The target was a bacterial ectoine synthase, the enzyme that completes the synthesis of the osmoprotectant ectoine.

Target sequence: MEAFTIFQQIDNGAVHYKDHSDSLPGIKWMKHPSFHGIHLKHMIRGKDTGHIFSSHLVKIGPGCCLEMHCHENHLELHEVIEGDGFCQLIENRFDYRPGKMAVIPEKESHLVQAGGNGLILLAKFFPAML

Starting binder, a 79-residue miniprotein: MTEEELIKKAIPLKLTKKEAKRYLKGVKSDPELDVSIKKVKPKDKKKFYSSYLVKRGKFNFLVLVYKNEDGLNPNPLLI

This is the structural model for those sequences.
Amino acid sequence: MEAFTIFQQIDNGAVHYKDHSDSLPGIKWMKHPSFHGIHLKHMIRGKDTGHIFSSHLVKIGPGCCLEMHCHENHLELHEVIEGDGFCQLIENRFDYRPGKMAVIPEKESHLVQAGGNGLILLAKFFPAML
Amino acid sequence: MTEEELIKKAIPLKLTKKEAKRYLKGVKSDPELDVSIKKVKPKDKKKFYSSYLVKRGKFNFLVLVYKNEDGLNPNPLLI
């Protein structure tokens, strides 16, 4: 067991709070309820932050698409960890690769298309989504 | 590749009428040389008023325009 990718370090790590820690390997990956080939890990939820924010790993399979949608009352931050693809807004497109960030305003319709290597990103919501 | 095959492989863009107008205006203004827009029949006529096959460089999009402004589900799709 040697050096890990950043994704593996996150997925195998923990979330540390002032008085306790949550082990992330014990949190199950969930299939996205609507879109094929997309899995979610809900690492930090509203109950953990006084509903100020939530943070999730999003894994999008090669060629899979998190189809066009919006969040009525949440600002969303994307932080790309691994893979390639793009985010399409109504009037803009952001190429995604490791290290890219995008802020998506509430009510702004967007999709995320994975390329041949898939995509792994952190999605944070303000206020918390879950 | 046939039109049917292009439609099947295209990236779906499910948009309101207002969003589709904005999107298509942007496509027409795009400096990319290889841009085309063709109106096609939506497969699900109960949900969608119209659809467009949009070529934009190496990507093909299928724009699907909701009949109603409430076409987007506001609900717990979440993320």
């Amino acid at each position: 067991m040697e050096a890990f990718t950043i994704f593996q370090q996150i997925d195998n790590g923990a979330v540390h709070y002032k008085d306790h820690s949550d082990s992330l390997p014990g949190i199950k990956w969930m299939k996205h309820p609507s879109f094929h080939g997309i899995h979610l890990k809900h690492m930090i939820r509203g109950k953990d932050t006084g509903h100020i924010f939530s943070s999730h790993l999003v894994k999008i399979g090669p060629g899979c698409c998190l189809e066009m949608h919006c969040h009525e009352n949440h600002l969303e931050l994307h932080e790309v960890i691994e893979g390639d693809g793009f985010c399409q807004l109504i009037e803009n497109r952001f190429d995604y690769r490791p290290g890219k960030m995008a802020v998506i305003p509430e009510k702004e319709s967007h999709l995320v298309q994975a390329g041949g290597n898939g995509l792994i990103l952190l999605a944070k919501f303000f206020p918390a989504m879950l | 590749m046939t039109e049917e095959e292009l439609i099947k492989k295209a990236i779906p863009l499910k948009l309101t009428k207002k969003e589709a107008k904005r999107y298509l205006k942007g496509v027409k203004s795009d400096p990319e040389l290889d841009v085309s827009i063709k109106k096609v029949k939506p497969k699900d006529k109960k949900k969608f008023y119209s659809s467009y096959l949009v070529k934009r460089g190496k990507f093909n999009f299928l724009v699907l325009v909701y009949k109603n402004e409430d076409g987007l589900n506001p609900n717990p799709l979440l993320i």

The site combined strand residues of the target, including Phe86, Arg93 and Leu111, with loops carrying Glu67, Met68, Ile90 and Glu91. All structures and binding outcomes here were computed, and none came from an assay. Every swap was made in the binder, on the best design so far (the current lead).

## Step 1: N73Y

Binder Asn73 sat in a loop, with no steady target contact. With tyrosine there, predicted affinity was lower, and the swap was dropped. The variant had no reliable pose, and the contacts offered no explanation.

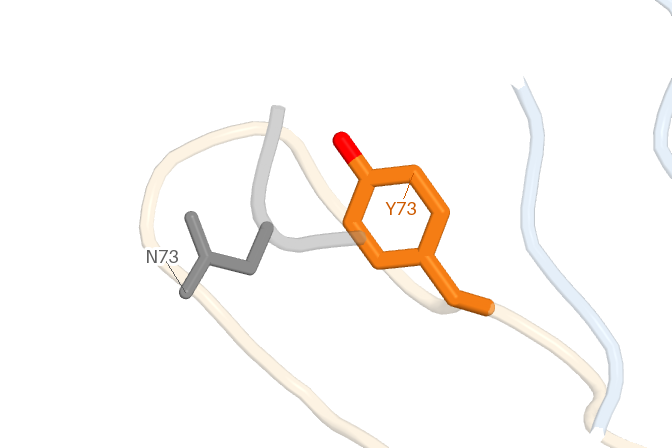
N73Y overlaid on the earlier pose, with the old side chain gray and the new one orange; target residues, blue in these close-ups, are too distant to appear. Dashes in these pictures mark polar contacts in a single prediction; only those that persist from model to model count as bonds in the text.

## Step 2: G26S

Gly26, in the binder's second helix, had no lasting contact with the target. Computed binding went up, and the serine variant became the lead. Ser26 packed against target Glu91 and hydrogen-bonded to its backbone. That new anchor probably helped, and serine may also have steadied the helix relative to glycine.

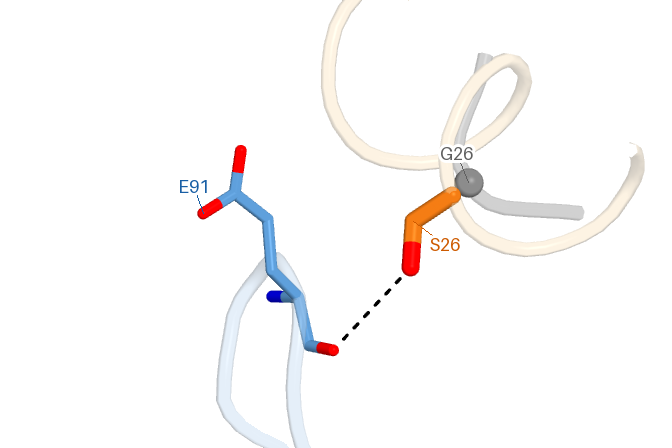
G26S beside target Glu91.

## Step 3: I79V

The binder's terminal Ile79 lay against target Leu40, His56 and Phe125. Shortening it was predicted to be neutral, so the lead stood. Val79 held no steady contact, suggesting that this packing contributed little.

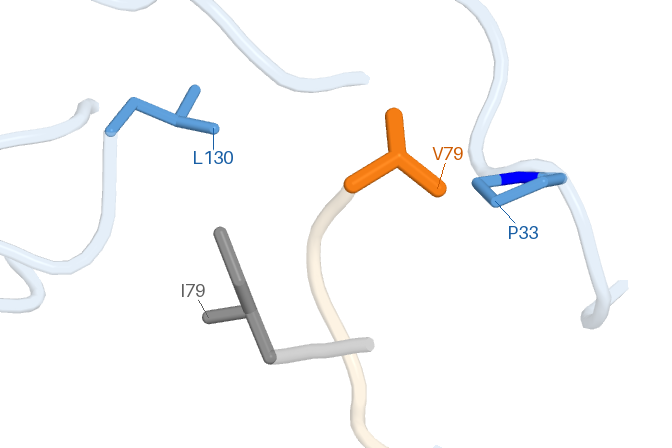
I79V near target Pro33 and Leu130, with the old binder overlaid on the new pose.

## Step 4: I11L

Ile11, on the binder's first strand, touched target Phe86, Leu111 and Gln113. Predicted affinity decreased with leucine, and isoleucine stayed. No dependable pose emerged. Leucine branches farther from the backbone, which may have suited the strand or this patch less well.

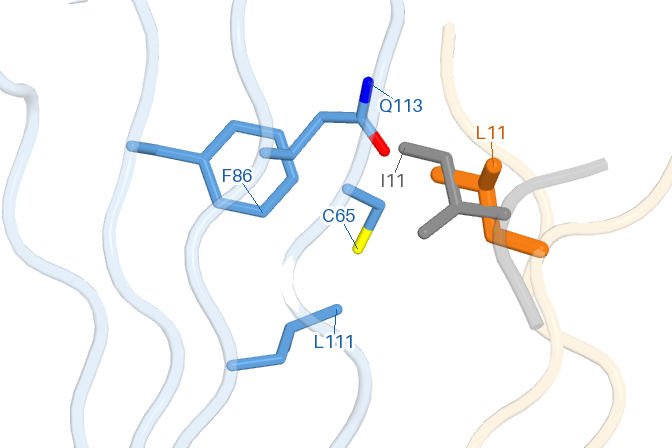
I11L among target Cys65, Phe86, Leu111 and Gln113.

## Step 5: L78Y

Leu78, in the binder's tail, only grazed target His32, His71 and Met129. Computed binding was about level, and the swap was not kept. Tyr78 packed against target His32, Pro33 and Ser34 and hydrogen-bonded to Ser34, but anchoring a flexible tail may have cost as much as it earned.

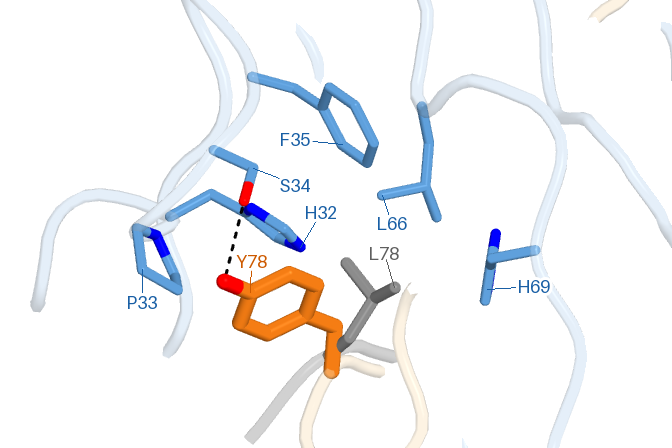
L78Y with target His32, Pro33, Ser34 and Phe35.

## Step 6: L15R

Leu15, on the binder's first strand, rested on target Met68. Arginine was predicted to be strongly deleterious and was discarded. The pose became uncertain, plausibly because a charged group was forced against a greasy surface.

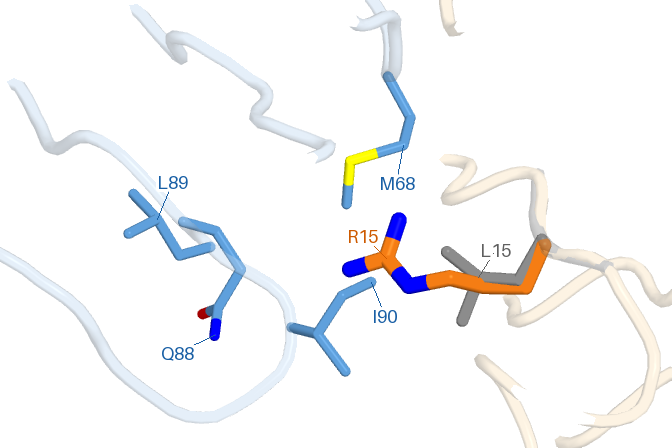
L15R overlaid on the earlier pose, near target Met68, Gln88 and Ile90.

## Step 7: K14Y

Binder Lys14, on the same strand, formed a salt bridge with target Glu67. With tyrosine, predicted affinity was far lower, so lysine remained. The variant could not be placed with confidence. Losing the charge pair was the likely cause.

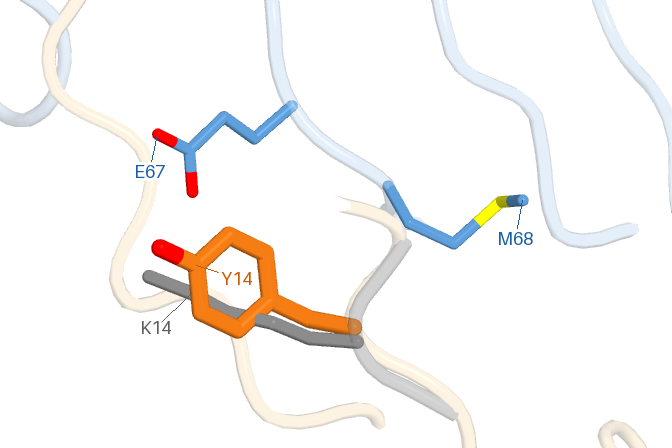
K14Y overlaid on the earlier pose, beside target Glu67 and Met68.

## Step 8: F59T

Phe59, on the binder's fourth strand, leaned on target Phe86. Predicted affinity increased, making the threonine variant the current lead. Thr59 still touched Phe86 and added a hydrogen bond to target Arg93, while binder Phe61 gained packing on target Gln88. A small, strand-friendly residue with a hydroxyl seemed to suit this partly polar spot.

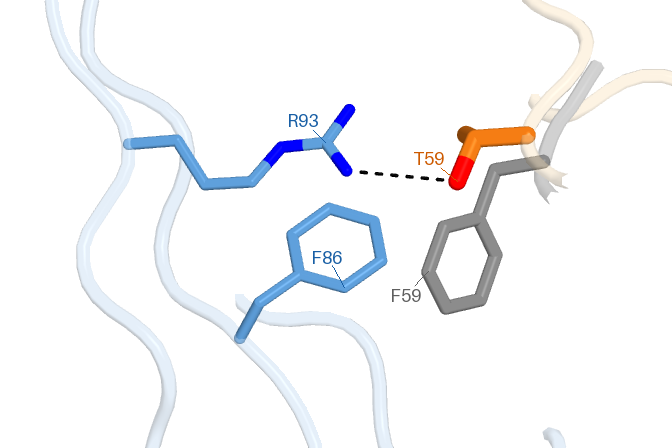
F59T with target Phe86 and Arg93.

## Step 9: I79V

In the current lead, binder Ile79 packed on target His56 and Phe125, with a backbone hydrogen bond to target His69. Valine again left computed binding essentially unchanged and was not adopted. It merely brushed target His42 and Leu130, another sign that the terminal contacts were dispensable.

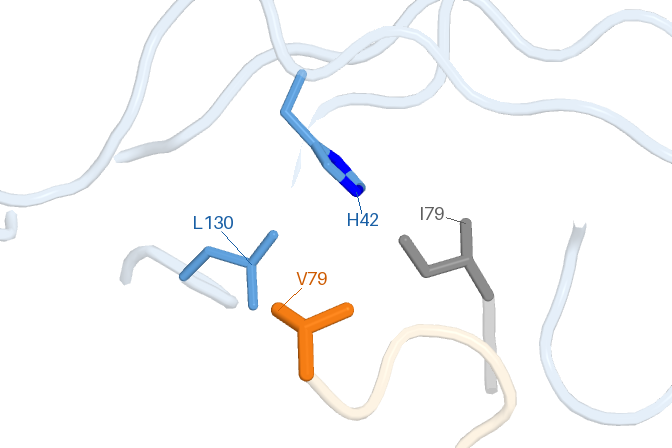
I79V near target His42 and Leu130, with the old binder overlaid on the new pose.

## Step 10: K14E

Binder Lys14 was still paired with target Glu67. Computed binding went down sharply when the charge was reversed, and the lead was retained. No trustworthy pose remained. Glutamate would repel Glu67, but since tyrosine also fared badly, the missing positive charge was probably the common problem.

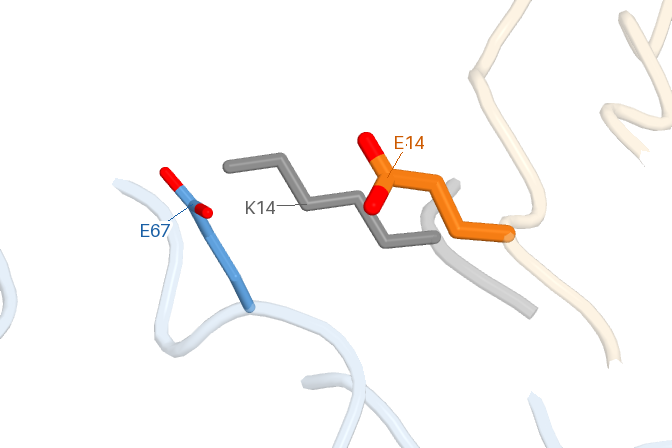
K14E beside target Glu67.

## Step 11: L13M

Leu13, on the binder's first strand, contacted target Met68. Methionine was predicted to be beneficial and was carried forward. It kept that contact, and binder Arg22 gained a salt bridge to target Glu108. The more flexible side chain may have let the binder settle better, though the link was indirect.

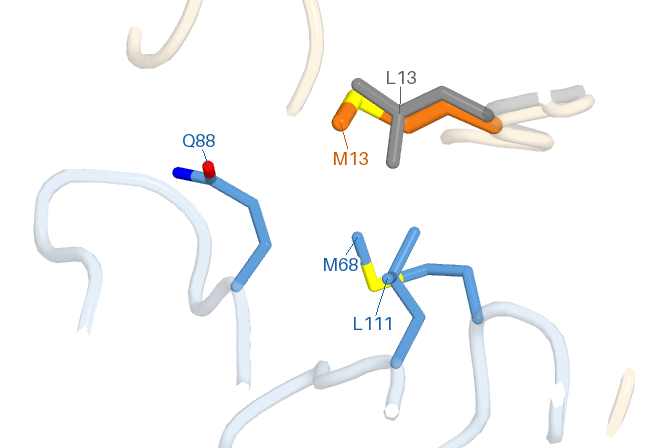
L13M with target Met68, Gln88 and Leu111.

## Step 12: Y23F/V35T

Tyr23, in the binder's second helix, packed on target Ile90, while Val35, on its second strand, had no steady target contact. Predicted affinity was higher for the pair, and both entered the lead.

Phe23 stayed on Ile90, and Thr35 remained uninvolved. Binder Ile11, Arg22 and Leu78 gained packing on target Leu111, Glu91 and Phe35, respectively, and binder Arg56 no longer sat near the like-charged target Arg93. Shedding a hydroxyl beside Ile90 may have helped, but neither swap was tested alone.

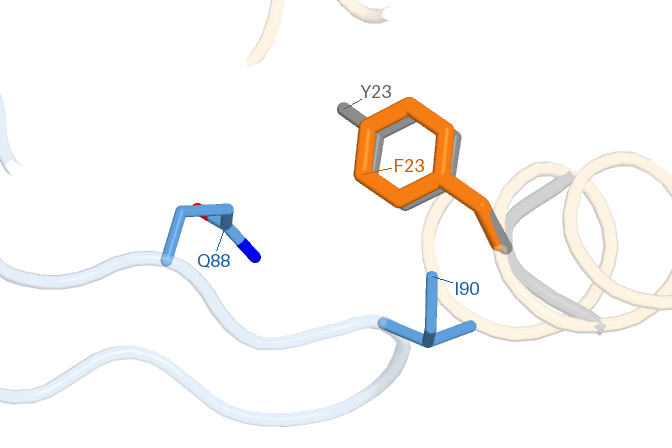
Y23F with target Gln88 and Ile90.

## Step 13: N75I/I79V

Binder loop residue Asn75 made no consistent target contact, and Ile79 packed on target Leu40, His56, Phe125 and Met129. Predicted affinity decreased steeply, and both swaps were dropped. The variant lacked a reliable pose. Because I79V had been neutral in earlier leads, suspicion fell on N75I or the combination, perhaps through altered loop shape.

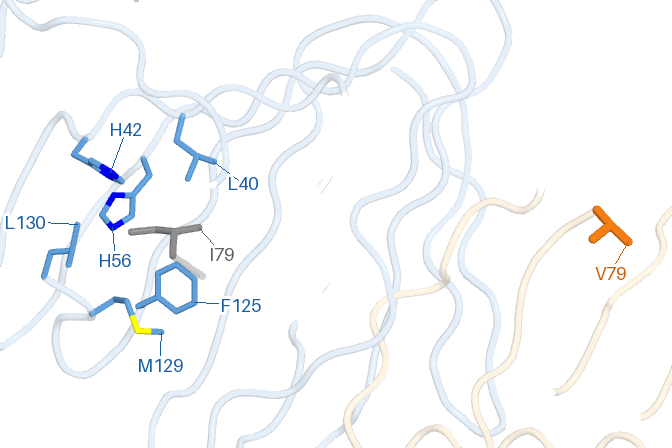
I79V overlaid on the earlier pose, near target Leu40, His56, Phe125 and Met129.

## Step 14: F23L/L78V

Binder Phe23 touched target Ile90, and Leu78 lay on target His32, Phe35 and His69. Together the swaps were predicted to be neutral, leaving the lead in place.

Leu23 kept the Ile90 contact, while Val78 only skimmed target His42 and Leu130. The pose shifted, with binder Leu15 reaching Ile90 and binder Arg56 hydrogen-bonding to its backbone. These gains may have offset the looser tail.

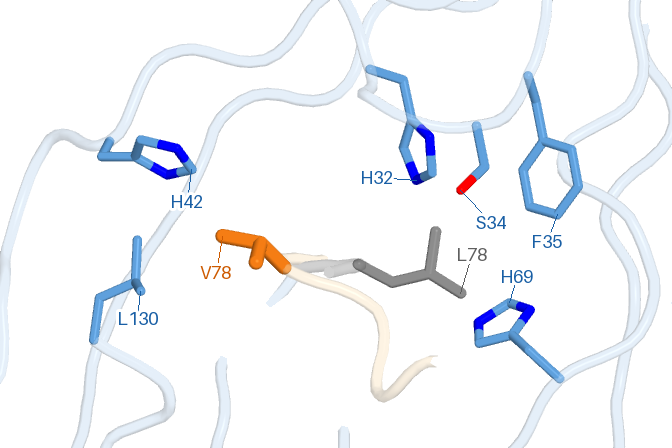
L78V with target His32, Phe35, His42, His69 and Leu130.

## Step 15: I11V

Binder Ile11 still packed against target Phe86, Leu111 and Gln113. Computed binding hardly moved, and isoleucine was kept. Val11 lost Phe86 but held the other contacts. Valine shares isoleucine's beta branch and leucine does not, so shape appeared to matter more than size.

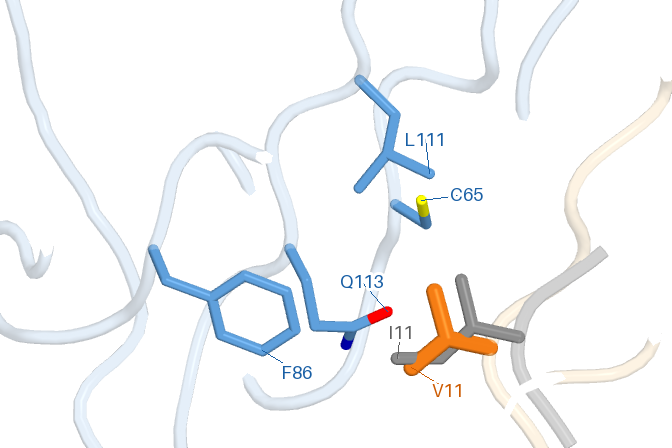
I11V among target Cys65, Phe86, Leu111 and Gln113.

## Step 16: F61V

Phe61, on the binder's fourth strand, packed against target Phe86 and Gln88. Predicted affinity was lower with valine, which was not taken forward. Val61 had no steady contact, probably being too short to reach. Binder Met13 and Arg56 picked up contacts with Gln88, apparently without compensating, and binder Leu78 lost target Phe35.

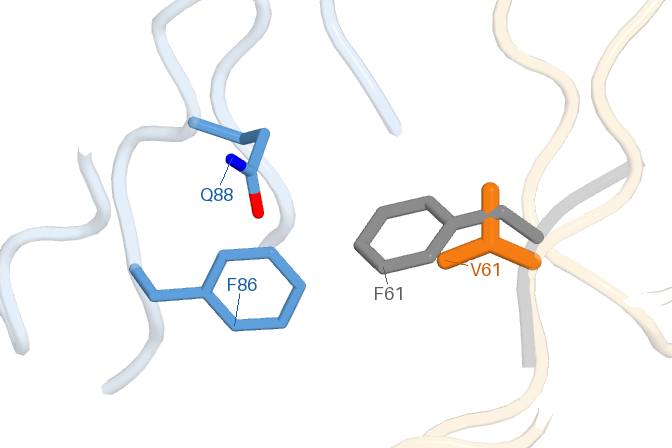
F61V with target Phe86 and Gln88.

## The resulting design

The best design came from step 12 and carried L13M/Y23F/G26S/V35T/F59T. Its predicted affinity was far higher than the starting binder's, and its interface was modelled with confidence.

Final sequence: MTEEELIKKAIPMKLTKKEAKRFLKSVKSDPELDTSIKKVKPKDKKKFYSSYLVKRGKTNFLVLVYKNEDGLNPNPLLI

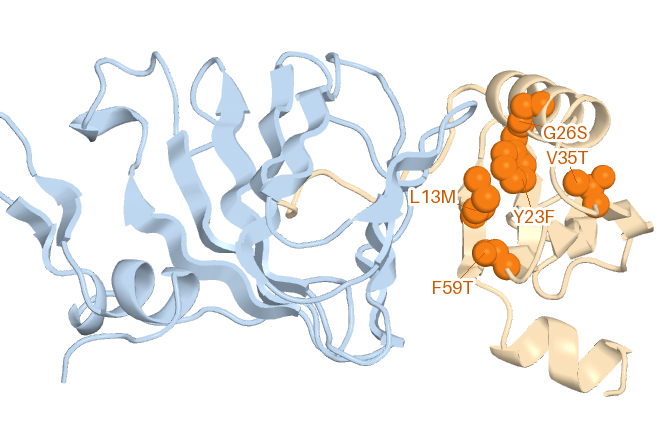
The whole final complex, with the target pale blue, the binder pale orange and side chains changed from the start shown as orange spheres.

## What this target wants

Along the binder's first strand, the predictions favored a beta-branched hydrophobic residue at 11 against target Leu111 and Gln113, a positive charge at 14 for target Glu67, and nonpolar methionine at 13 and leucine at 15 on target Met68.

In the binder's second helix, they favored serine at 26 beside target Glu91 and a hydrophobic residue at 23 on target Ile90. Binder Glu19 and Arg22 also engaged these target loops, but were never varied. Around target Phe86, the preference was for small, polar threonine at binder position 59, within reach of target Arg93, and bulky phenylalanine at 61.

The predictions argued against removing the charge at binder position 14, adding one at 15, using leucine at 11 or shrinking 61. Loop asparagines 73 and 75 looked safer left alone despite lacking steady contacts, though the evidence for 75 was indirect. Tail positions 78 and 79 tolerated some change, but extra contacts from 78 brought no computed gain.